# Editing an antibody Fv against the molybdopterin synthase sulfur carrier subunit

The binder covered a mixed surface on the bacterial molybdopterin synthase sulfur carrier subunit: hydrophobic strand residues, several charged side chains and histidines, and the beginning of the C-terminal tail.

Target sequence: MRILLPTHVQSYTGGTAELDLPDAPTLAALFVELDARYPGLRFRVIDEQGAMRPHFKAFVNGEIERDMRAALPAGAEVMLVAALSGG

Starting Fv: VH: QVQLQQSGPRLVRPSQTLSLTCAISGDSSKKILKLDSWIRQSPSRGLEWLGRTEVYRSQDNYYAVSVKSRITVNPDTSRNQFTLQLNSVTPEDTALYYCARAEIGFGSPSDDDYWGQGTLVTVSS VL: QSALTQPASVSGSPGQSITISCTGTSSDDVDLDFASWYQQHPDKAPKVLLYDVSRRPSGVSSRFSGSKSGNTASLTISGLQAEDQADYHCSSLTDSGAVVFGGGTKLTVL

Folding the sequences together gives this model.
Amino acid sequence: MRILLPTHVQSYTGGTAELDLPDAPTLAALFVELDARYPGLRFRVIDEQGAMRPHFKAFVNGEIERDMRAALPAGAEVMLVAALSGG
Amino acid sequence: QVQLQQSGPRLVRPSQTLSLTCAISGDSSKKILKLDSWIRQSPSRGLEWLGRTEVYRSQDNYYAVSVKSRITVNPDTSRNQFTLQLNSVTPEDTALYYCARAEIGFGSPSDDDYWGQGTLVTVSS
Amino acid sequence: QSALTQPASVSGSPGQSITISCTGTSSDDVDLDFASWYQQHPDKAPKVLLYDVSRRPSGVSSRFSGSKSGNTASLTISGLQAEDQADYHCSSLTDSGAVVFGGGTKLTVL
Repeated sequence: MRILLPTHVQSYTGGTAELDLPDAPTLAALFVELDARYPGLRFRVIDEQGAMRPHFKAFVNGEIERDMRAALPAGAEVMLVAALSGG
Repeated sequence: QVQLQQSGPRLVRPSQTLSLTCAISGDSSKKILKLDSWIRQSPSRGLEWLGRTEVYRSQDNYYAVSVKSRITVNPDTSRNQFTLQLNSVTPEDTALYYCARAEIGFGSPSDDDYWGQGTLVTVSS
Repeated sequence: QSALTQPASVSGSPGQSITISCTGTSSDDVDLDFASWYQQHPDKAPKVLLYDVSRRPSGVSSRFSGSKSGNTASLTISGLQAEDQADYHCSSLTDSGAVVFGGGTKLTVL
């Protein structure tokens, strides 16, 4: 599973923008694994209710995924992007 | 190049609904998250963000707390437009209203934003 | 009143550098990692100068730079020019995904 990270979280990965990780079944599980490797990363992106913060969007194989529990395709590319303020 | 053209009334009576339309023309990527916002400006309040709609297949809406109970921002993707509806207006809603678009997506720089020309709306009896 | 506080005015002479501050107030969950700066000349819409604290859009002069320390974002304009005389607004995102603007700063170039 290929993970692309925005600059806003790259301080947690030591500046690394691209990661290659074992497949996770869901976005929720992916962020648990990311936090295990890079402590603090999950809370930067995910709130205390387990929802993705509005600043961020996840694209799975080029399509936005809003459901943290949706099944991810095998070998998926996950791109995390930061939403800008609208003007 | 993307351009935003605003339309709507310039005078609205208190207690009525203010409705503005923002029409978008020009080339834009089809696989990009679009953030379509309304912002207003007055001498007493400065710039004030009112709300946005984020559209990529489905929509998410976000609103300023100050207007959350009275505002709706609606996309009309078939006409490449989006609208502001602000209910129960008072003279404090008198302002210069802007629409704006920002775009977020793969490989696209997020450094482009596009603003409408502005519409001065007066709320008065 | 605003969740972001800016000085009302700043001034400088041509060729100098100036800095405009934007400070989050304690009652808000404003995330200054998303701080943006806008320049607005009279009778014109705002134009983005910086986003994500320090990133410049294509076509914006490198004389404009941004930084963040603690709960304050800063815009620095080096080599001041007469055309820099304008209003400058900061903005950022809240935890709920809303946008807030600062009160604005009028820059006078003397």

Every structure and binding outcome described here came from computation rather than experiment. Binder residues are marked HC (heavy chain) or LC (light chain), and unmarked residues belong to the target. Numbering is sequential along each chain.

At the start, HC Ile104 and HC Phe106 covered a hydrophobic patch including Phe59, Met79, Val81 and Leu84. Salt bridges joined HC Glu54 to Lys57, HC Arg57 to Glu63, HC Asp60 to Arg66, and both LC Asp31 and LC Asp33 to Arg44. This design served as the first lead.

## Trial 1: HC serine 37 to arginine, LC phenylalanine 34 to arginine

With arginines in CDR-H1 and CDR-L1, the design was far less likely to bind, by the model. LC Phe34 had rested against His8, His55, Phe56 and Ala82, whereas HC Ser37 had no consistent partner. The variant could not be placed reliably, so lost aromatic packing and added bulky charges both remained possible causes.

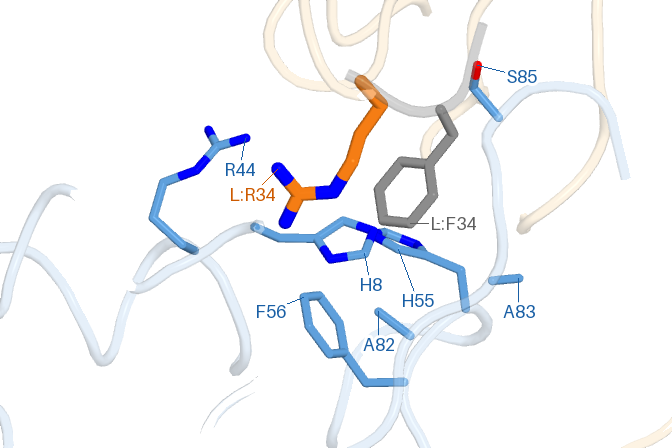
LC phenylalanine 34 to arginine, with the old side chain gray, the new one orange, and target residues including His8, His55 and Phe56 blue. Only one of the repeated predictions is pictured each time, with dashes for its possible hydrogen bonds; only those that persist from model to model count as bonds in the text.

## Trial 2: HC tyrosine 56 to tryptophan, HC alanine 102 to glutamine, LC threonine 94 to histidine

These three edits left the predicted chance of binding essentially unchanged. In CDR-H2, HC Trp56 still met Phe59 and Ile64 but lacked the tyrosine's hydrogen bonds to Gly62 and Glu63. In CDR-L3, LC His94 gave up a backbone hydrogen bond to His55. HC Gln102 reached Leu84 from CDR-H3, perhaps offsetting the losses.

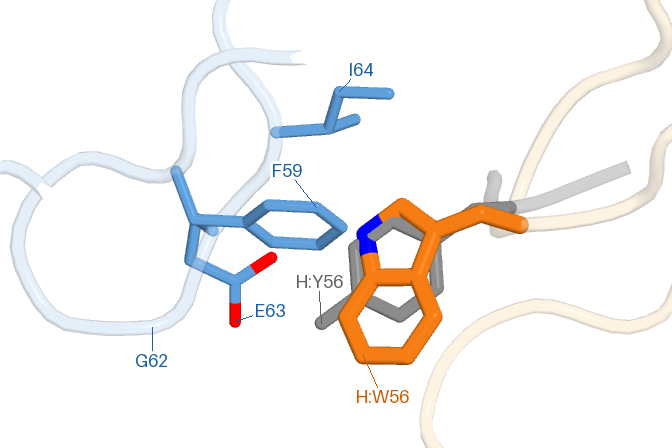
HC tyrosine 56 to tryptophan, beside Phe59, Glu63 and Ile64.

## Trial 3: HC tyrosine 56 to leucine, LC aspartate 31 to tyrosine, LC leucine 93 to alanine

The model found this combination about as likely to bind as the current lead. HC Leu56 retained contact with Phe59 and Ile64, suggesting that a ring was dispensable there. In CDR-L1, LC Tyr31 traded the Arg44 salt bridge for a hydrogen bond to Arg53 and contact with His55. In CDR-L3, LC Ala93 touched Leu84 instead of His55 and Ser85.

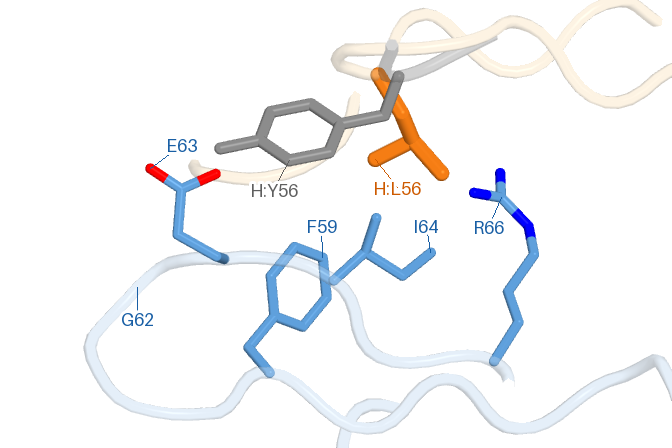
HC tyrosine 56 to leucine, near Phe59, Ile64 and Arg66.

## Trial 4: HC tyrosine 56 to arginine, LC phenylalanine 34 to histidine, LC serine 91 to glutamine

Binding became much less likely in the model after these edits, and no dependable complex emerged. Two aromatic packing residues had become more polar, and LC Ser91, which had only grazed Ser85 from CDR-L3, had grown. Their effects could not be separated.

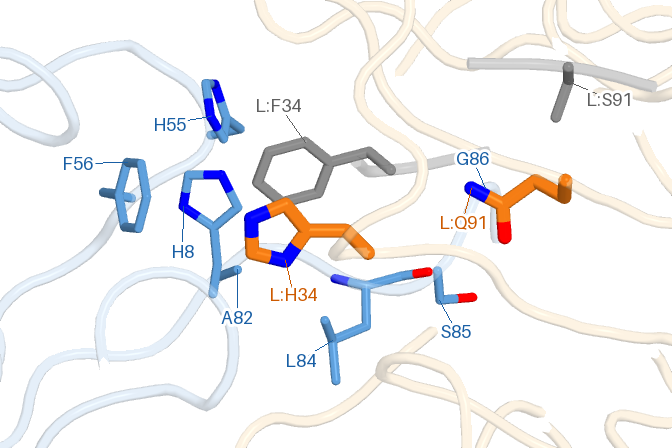
LC phenylalanine 34 to histidine and LC serine 91 to glutamine, with His8, His55, Phe56 and Ser85.

## Trial 5: HC glycine 105 to serine, LC valine 99 to threonine

This pair, in CDR-H3 and CDR-L3, made the design more likely to bind by the model, and both edits were carried forward. Threonine resembles valine in shape but has a hydroxyl, and LC Thr99 stayed against Ser85 while adding a hydrogen bond to its backbone. HC position 105 had no lasting contact before or after. The new bond was therefore a plausible cause, although neither edit was tested alone.

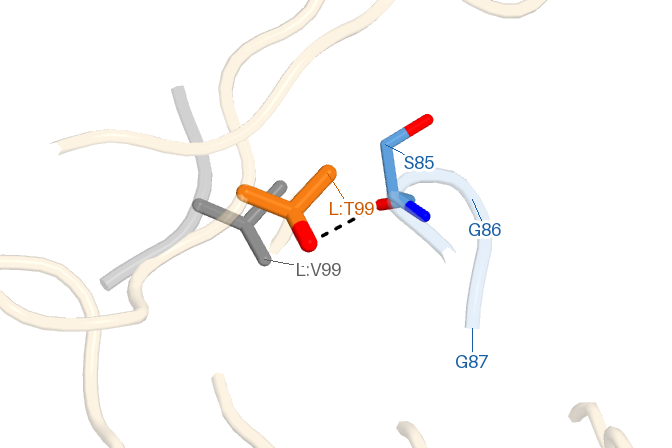
LC valine 99 to threonine, beside Ser85, Gly86 and Gly87.

## Trial 6: LC leucine 93 to valine

Shortening this CDR-L3 side chain made little difference to the modelled likelihood of binding. In the current lead, leucine touched His55, Ala83, Leu84 and Ser85. Valine kept only His55, so the extra reach apparently contributed little.

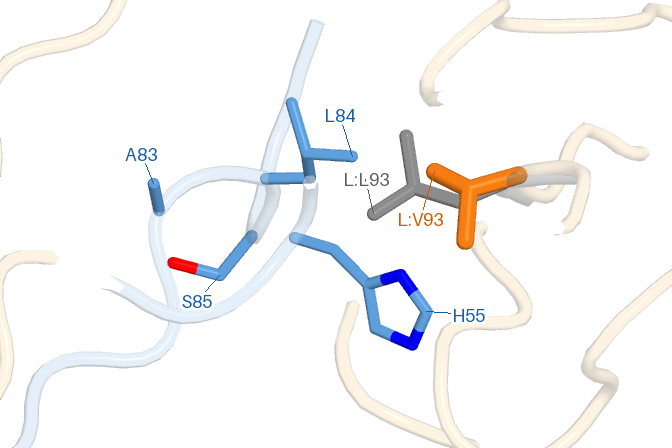
LC leucine 93 to valine, with His55, Ala83, Leu84 and Ser85.

## Trial 7: HC arginine 52 to leucine, HC phenylalanine 106 to asparagine

The variant with these CDR-H2 and CDR-H3 edits was computed to be less likely to bind. HC Phe106 had lain against Met79, which the small, polar asparagine scarcely reached. HC Leu52 lost the arginine's faint contact with Gly87, and hydrogen bonds from HC Ser37 to Gly87 and HC Tyr62 to Lys57 disappeared. Poorer hydrophobic cover may have been one of several costs.

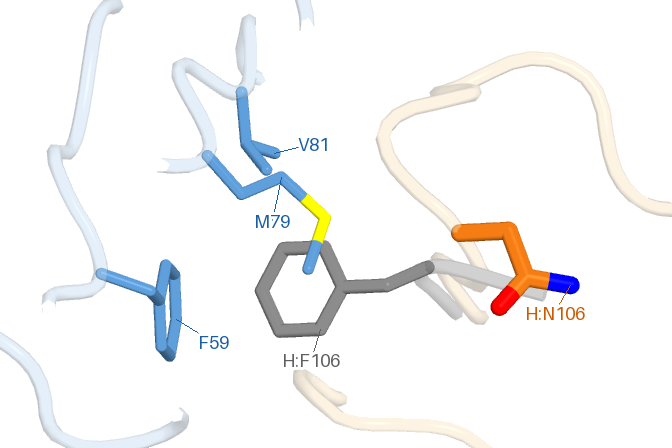
HC phenylalanine 106 to asparagine, near Phe59, Met79 and Val81.

## Trial 8: HC isoleucine 104 to threonine

Threonine at this CDR-H3 position left predicted binding about level. It contacted Leu84 where isoleucine had contacted Val81, while HC Ile32 and HC Leu33 took over at Val81. That shared cover probably cushioned the change.

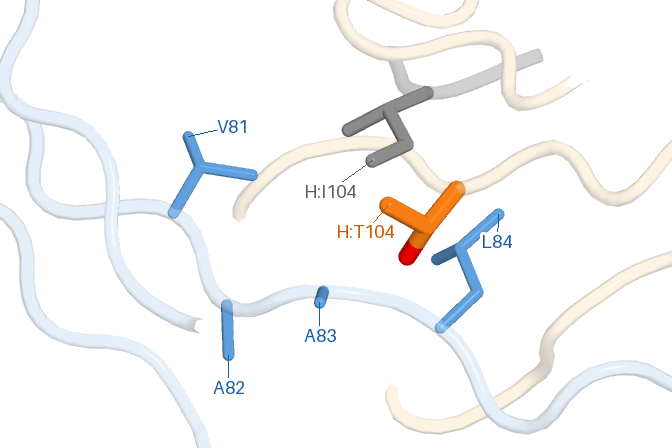
HC isoleucine 104 to threonine, beside Val81, Ala83 and Leu84.

## Trial 9: HC tyrosine 56 to glutamate, LC leucine 93 to proline

By the model, these edits made binding neither clearly more nor less likely. HC Glu56 preserved the Ile64 contact despite its charge, and LC Pro93, like valine earlier, held only His55. HC Leu33 gained contacts with Lys57 and Ile64, possibly balancing the lost hydrogen bond between HC Tyr62 and Lys57.

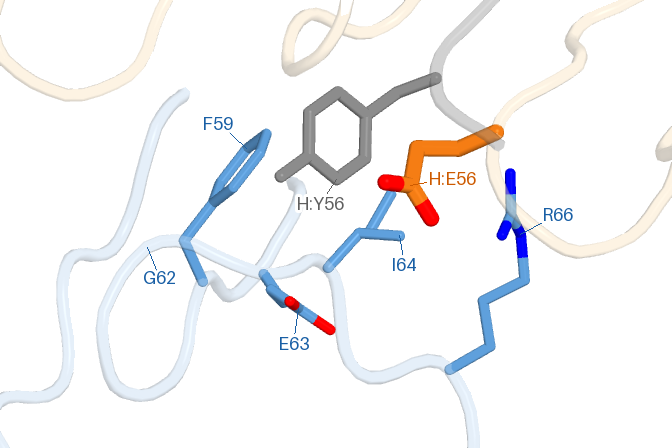
HC tyrosine 56 to glutamate, near Glu63, Ile64 and Arg66.

## Trial 10: HC tyrosine 56 to lysine, LC threonine 99 to proline

The resulting design was less likely to bind, according to the model. HC Lys56 nearly lost touch with Ile64, and LC Pro99 remained against Ser85 without the hydrogen bond. HC Arg52 also sat close to Lys57, a potentially repulsive pairing. Any of these changes could have contributed.

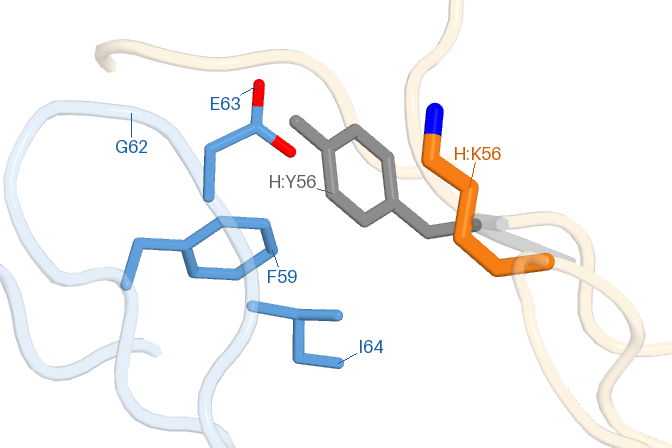
HC tyrosine 56 to lysine, with Phe59, Glu63 and Ile64.

## Trial 11: HC glutamate 54 to serine, HC tyrosine 56 to isoleucine

Together, these CDR-H2 edits made binding far less likely in the model, which found no convincing arrangement. Serine could not replace the glutamate's salt bridge to Lys57. Since HC position 56 had accepted leucine earlier, the missing charge seemed the stronger suspect, though isoleucine was not ruled out.

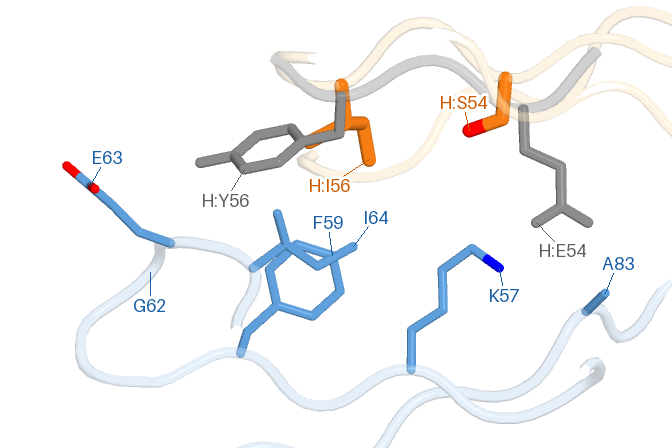
HC glutamate 54 to serine and HC tyrosine 56 to isoleucine, near Lys57, Phe59 and Ile64.

## Trial 12: HC leucine 35 to methionine

With this single CDR-H1 edit, the design was predicted to be more likely to bind and became the current lead. Leucine had only brushed Leu84, whereas the longer, flexible methionine settled against Ala83 and Leu84. LC Tyr38 and LC Thr99 gained hydrogen bonds to the backbones of Ser85 and Gly86, respectively, and LC Phe101 met Gly86. Methionine thus appeared to help seat the tail between the two chains.

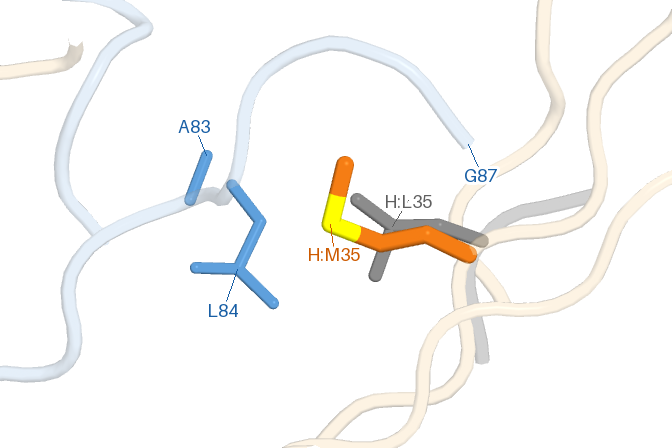
HC leucine 35 to methionine, beside Ala83, Leu84 and Gly87.

## Trial 13: LC aspartate 31 to tyrosine, LC phenylalanine 34 to methionine

The model judged this CDR-L1 variant much less likely to bind. LC Tyr31 lay against Arg44 and His55 but forfeited the salt bridge, while LC Met34 kept the phenylalanine's partners. Several contacts elsewhere vanished, although LC Asp95 gained a salt bridge to Arg53. The same tyrosine had been tolerated in trial 3, which cast suspicion on the lost ring, but the two backgrounds differed.

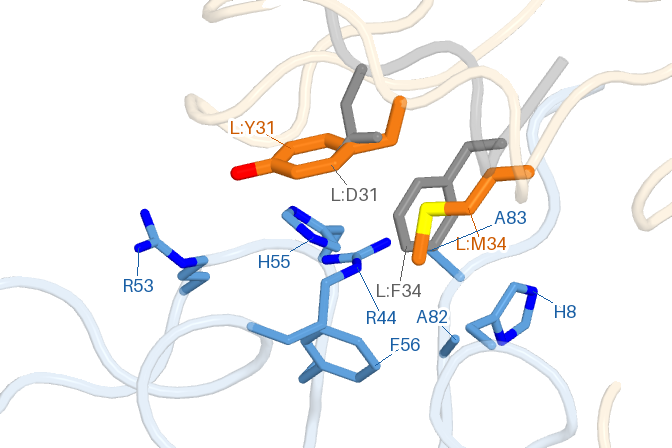
LC aspartate 31 to tyrosine and LC phenylalanine 34 to methionine, with His8, Arg44, His55 and Phe56.

## Trial 14: HC glycine 107 to serine, HC serine 110 to leucine, LC arginine 55 to lysine

Binding was computed to be more likely with these edits, and all three entered the current lead. In CDR-H3, HC Leu110 met Leu84, giving that hydrophobic residue a partner where serine had made no stable contact. In CDR-L2, LC Lys55 kept the arginine's contact with Thr7 and added a hydrogen bond. HC position 107 still had no regular partner. Either new interaction, or both, could explain the gain.

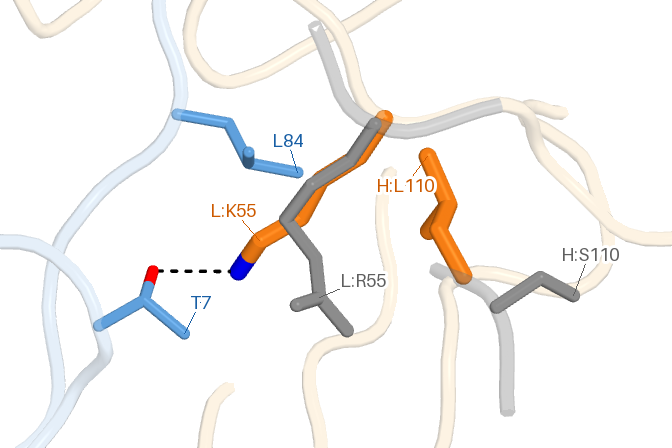
HC serine 110 to leucine and LC arginine 55 to lysine, with Leu84 and Thr7.

## Trial 15: HC leucine 33 to phenylalanine

A ring at this CDR-H1 position left the design about equally likely to bind in the model. It extended the contact from Val81 to Lys57 and Ala83, but HC Ile32 lost Val81 and HC Ile104 lost Ala83. Packing seemed to be merely redistributed.

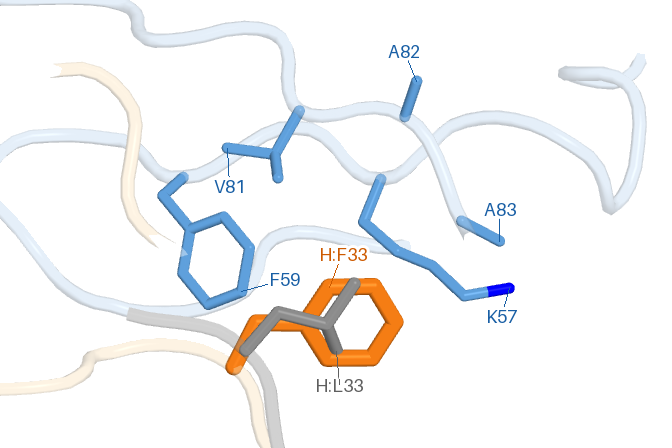
HC leucine 33 to phenylalanine, near Lys57, Val81 and Ala83.

## Trial 16: HC glutamate 54 to asparagine, LC serine 91 to aspartate

This pair yielded a design far less likely to bind, by the model. Neutral HC Asn54 hardly reached Lys57, and a new salt bridge to that lysine from HC Asp60 did not rescue the variant. LC Asp91 still hydrogen-bonded to Ser85 and added a bond to Gly86, but enclosing a charge there may have been costly. As in trial 11, the result pointed to HC Glu54 without isolating it.

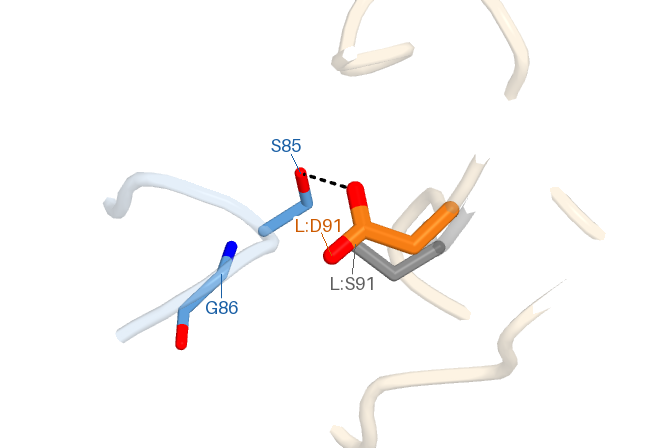
LC serine 91 to aspartate, beside Ser85 and Gly86.

## Trial 17: HC tyrosine 56 to phenylalanine, HC alanine 102 to serine

Removing one hydroxyl and adding another made predicted binding much less likely. HC Phe56 kept Phe59 and Ile64 and added Glu63, while HC Ser102, like alanine, only skimmed Leu84 and Gly87. These local contacts did not explain the drop. Elsewhere, HC Ile32 and HC Leu33 left Val81 and LC Ser91 lost its backbone hydrogen bond to Ser85, suggesting a wider shift.

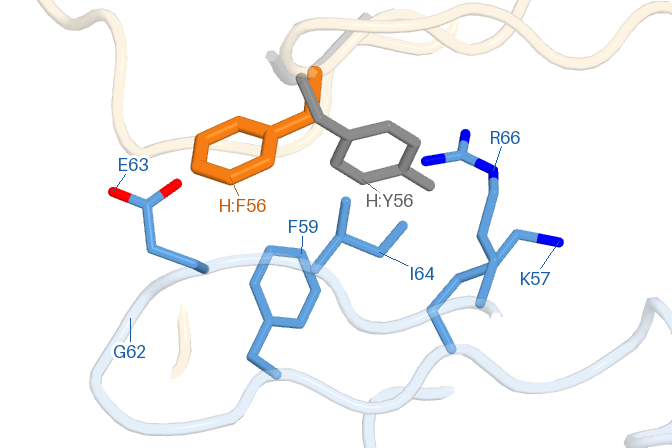
HC tyrosine 56 to phenylalanine, with Phe59, Glu63 and Ile64.

## The final design

The best design came from trial 14 and was, by the model, far more likely to bind than the start, with a confidently predicted interface. Its HC edits were leucine 35 to methionine, glycine 105 to serine, glycine 107 to serine and serine 110 to leucine. Its LC edits were arginine 55 to lysine and valine 99 to threonine.

Final Fv: VH: QVQLQQSGPRLVRPSQTLSLTCAISGDSSKKILKMDSWIRQSPSRGLEWLGRTEVYRSQDNYYAVSVKSRITVNPDTSRNQFTLQLNSVTPEDTALYYCARAEISFSSPLDDDYWGQGTLVTVSS VL: QSALTQPASVSGSPGQSITISCTGTSSDDVDLDFASWYQQHPDKAPKVLLYDVSKRPSGVSSRFSGSKSGNTASLTISGLQAEDQADYHCSSLTDSGATVFGGGTKLTVL

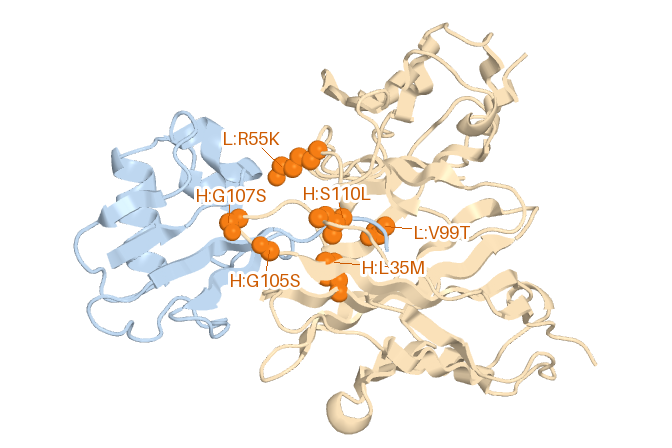
The final complex, with the target pale blue, the binder pale orange and side chains that differ from the start as orange spheres.

## What the target wants from a binder

The predictions favored enclosing the target's tail, with hydrophobic HC Met35 and HC Leu110 against Leu84, and with LC Ser36, LC Tyr38, LC Ser91 and LC Thr99 supplying neutral hydrogen bonds along Ser85 to Gly87. Beyond the tail, they favored an acid at HC 54 for Lys57, phenylalanine at LC 34 for His8, His55 and Phe56, a large hydrophobic residue at HC 106 for Met79, and possibly lysine at LC 55 for Thr7. The salt bridges to Arg44, Glu63 and Arg66 were retained.

HC 33, HC 104 and LC 93 tolerated substitution, while HC 56 gave mixed results. Although the setbacks all involved combined edits, the predictions argued against neutralizing HC Glu54, replacing LC Phe34, making HC 106 small and polar, putting a positive charge at HC 56, enlarging or charging LC Ser91, and removing the hydrogen bond at LC 99.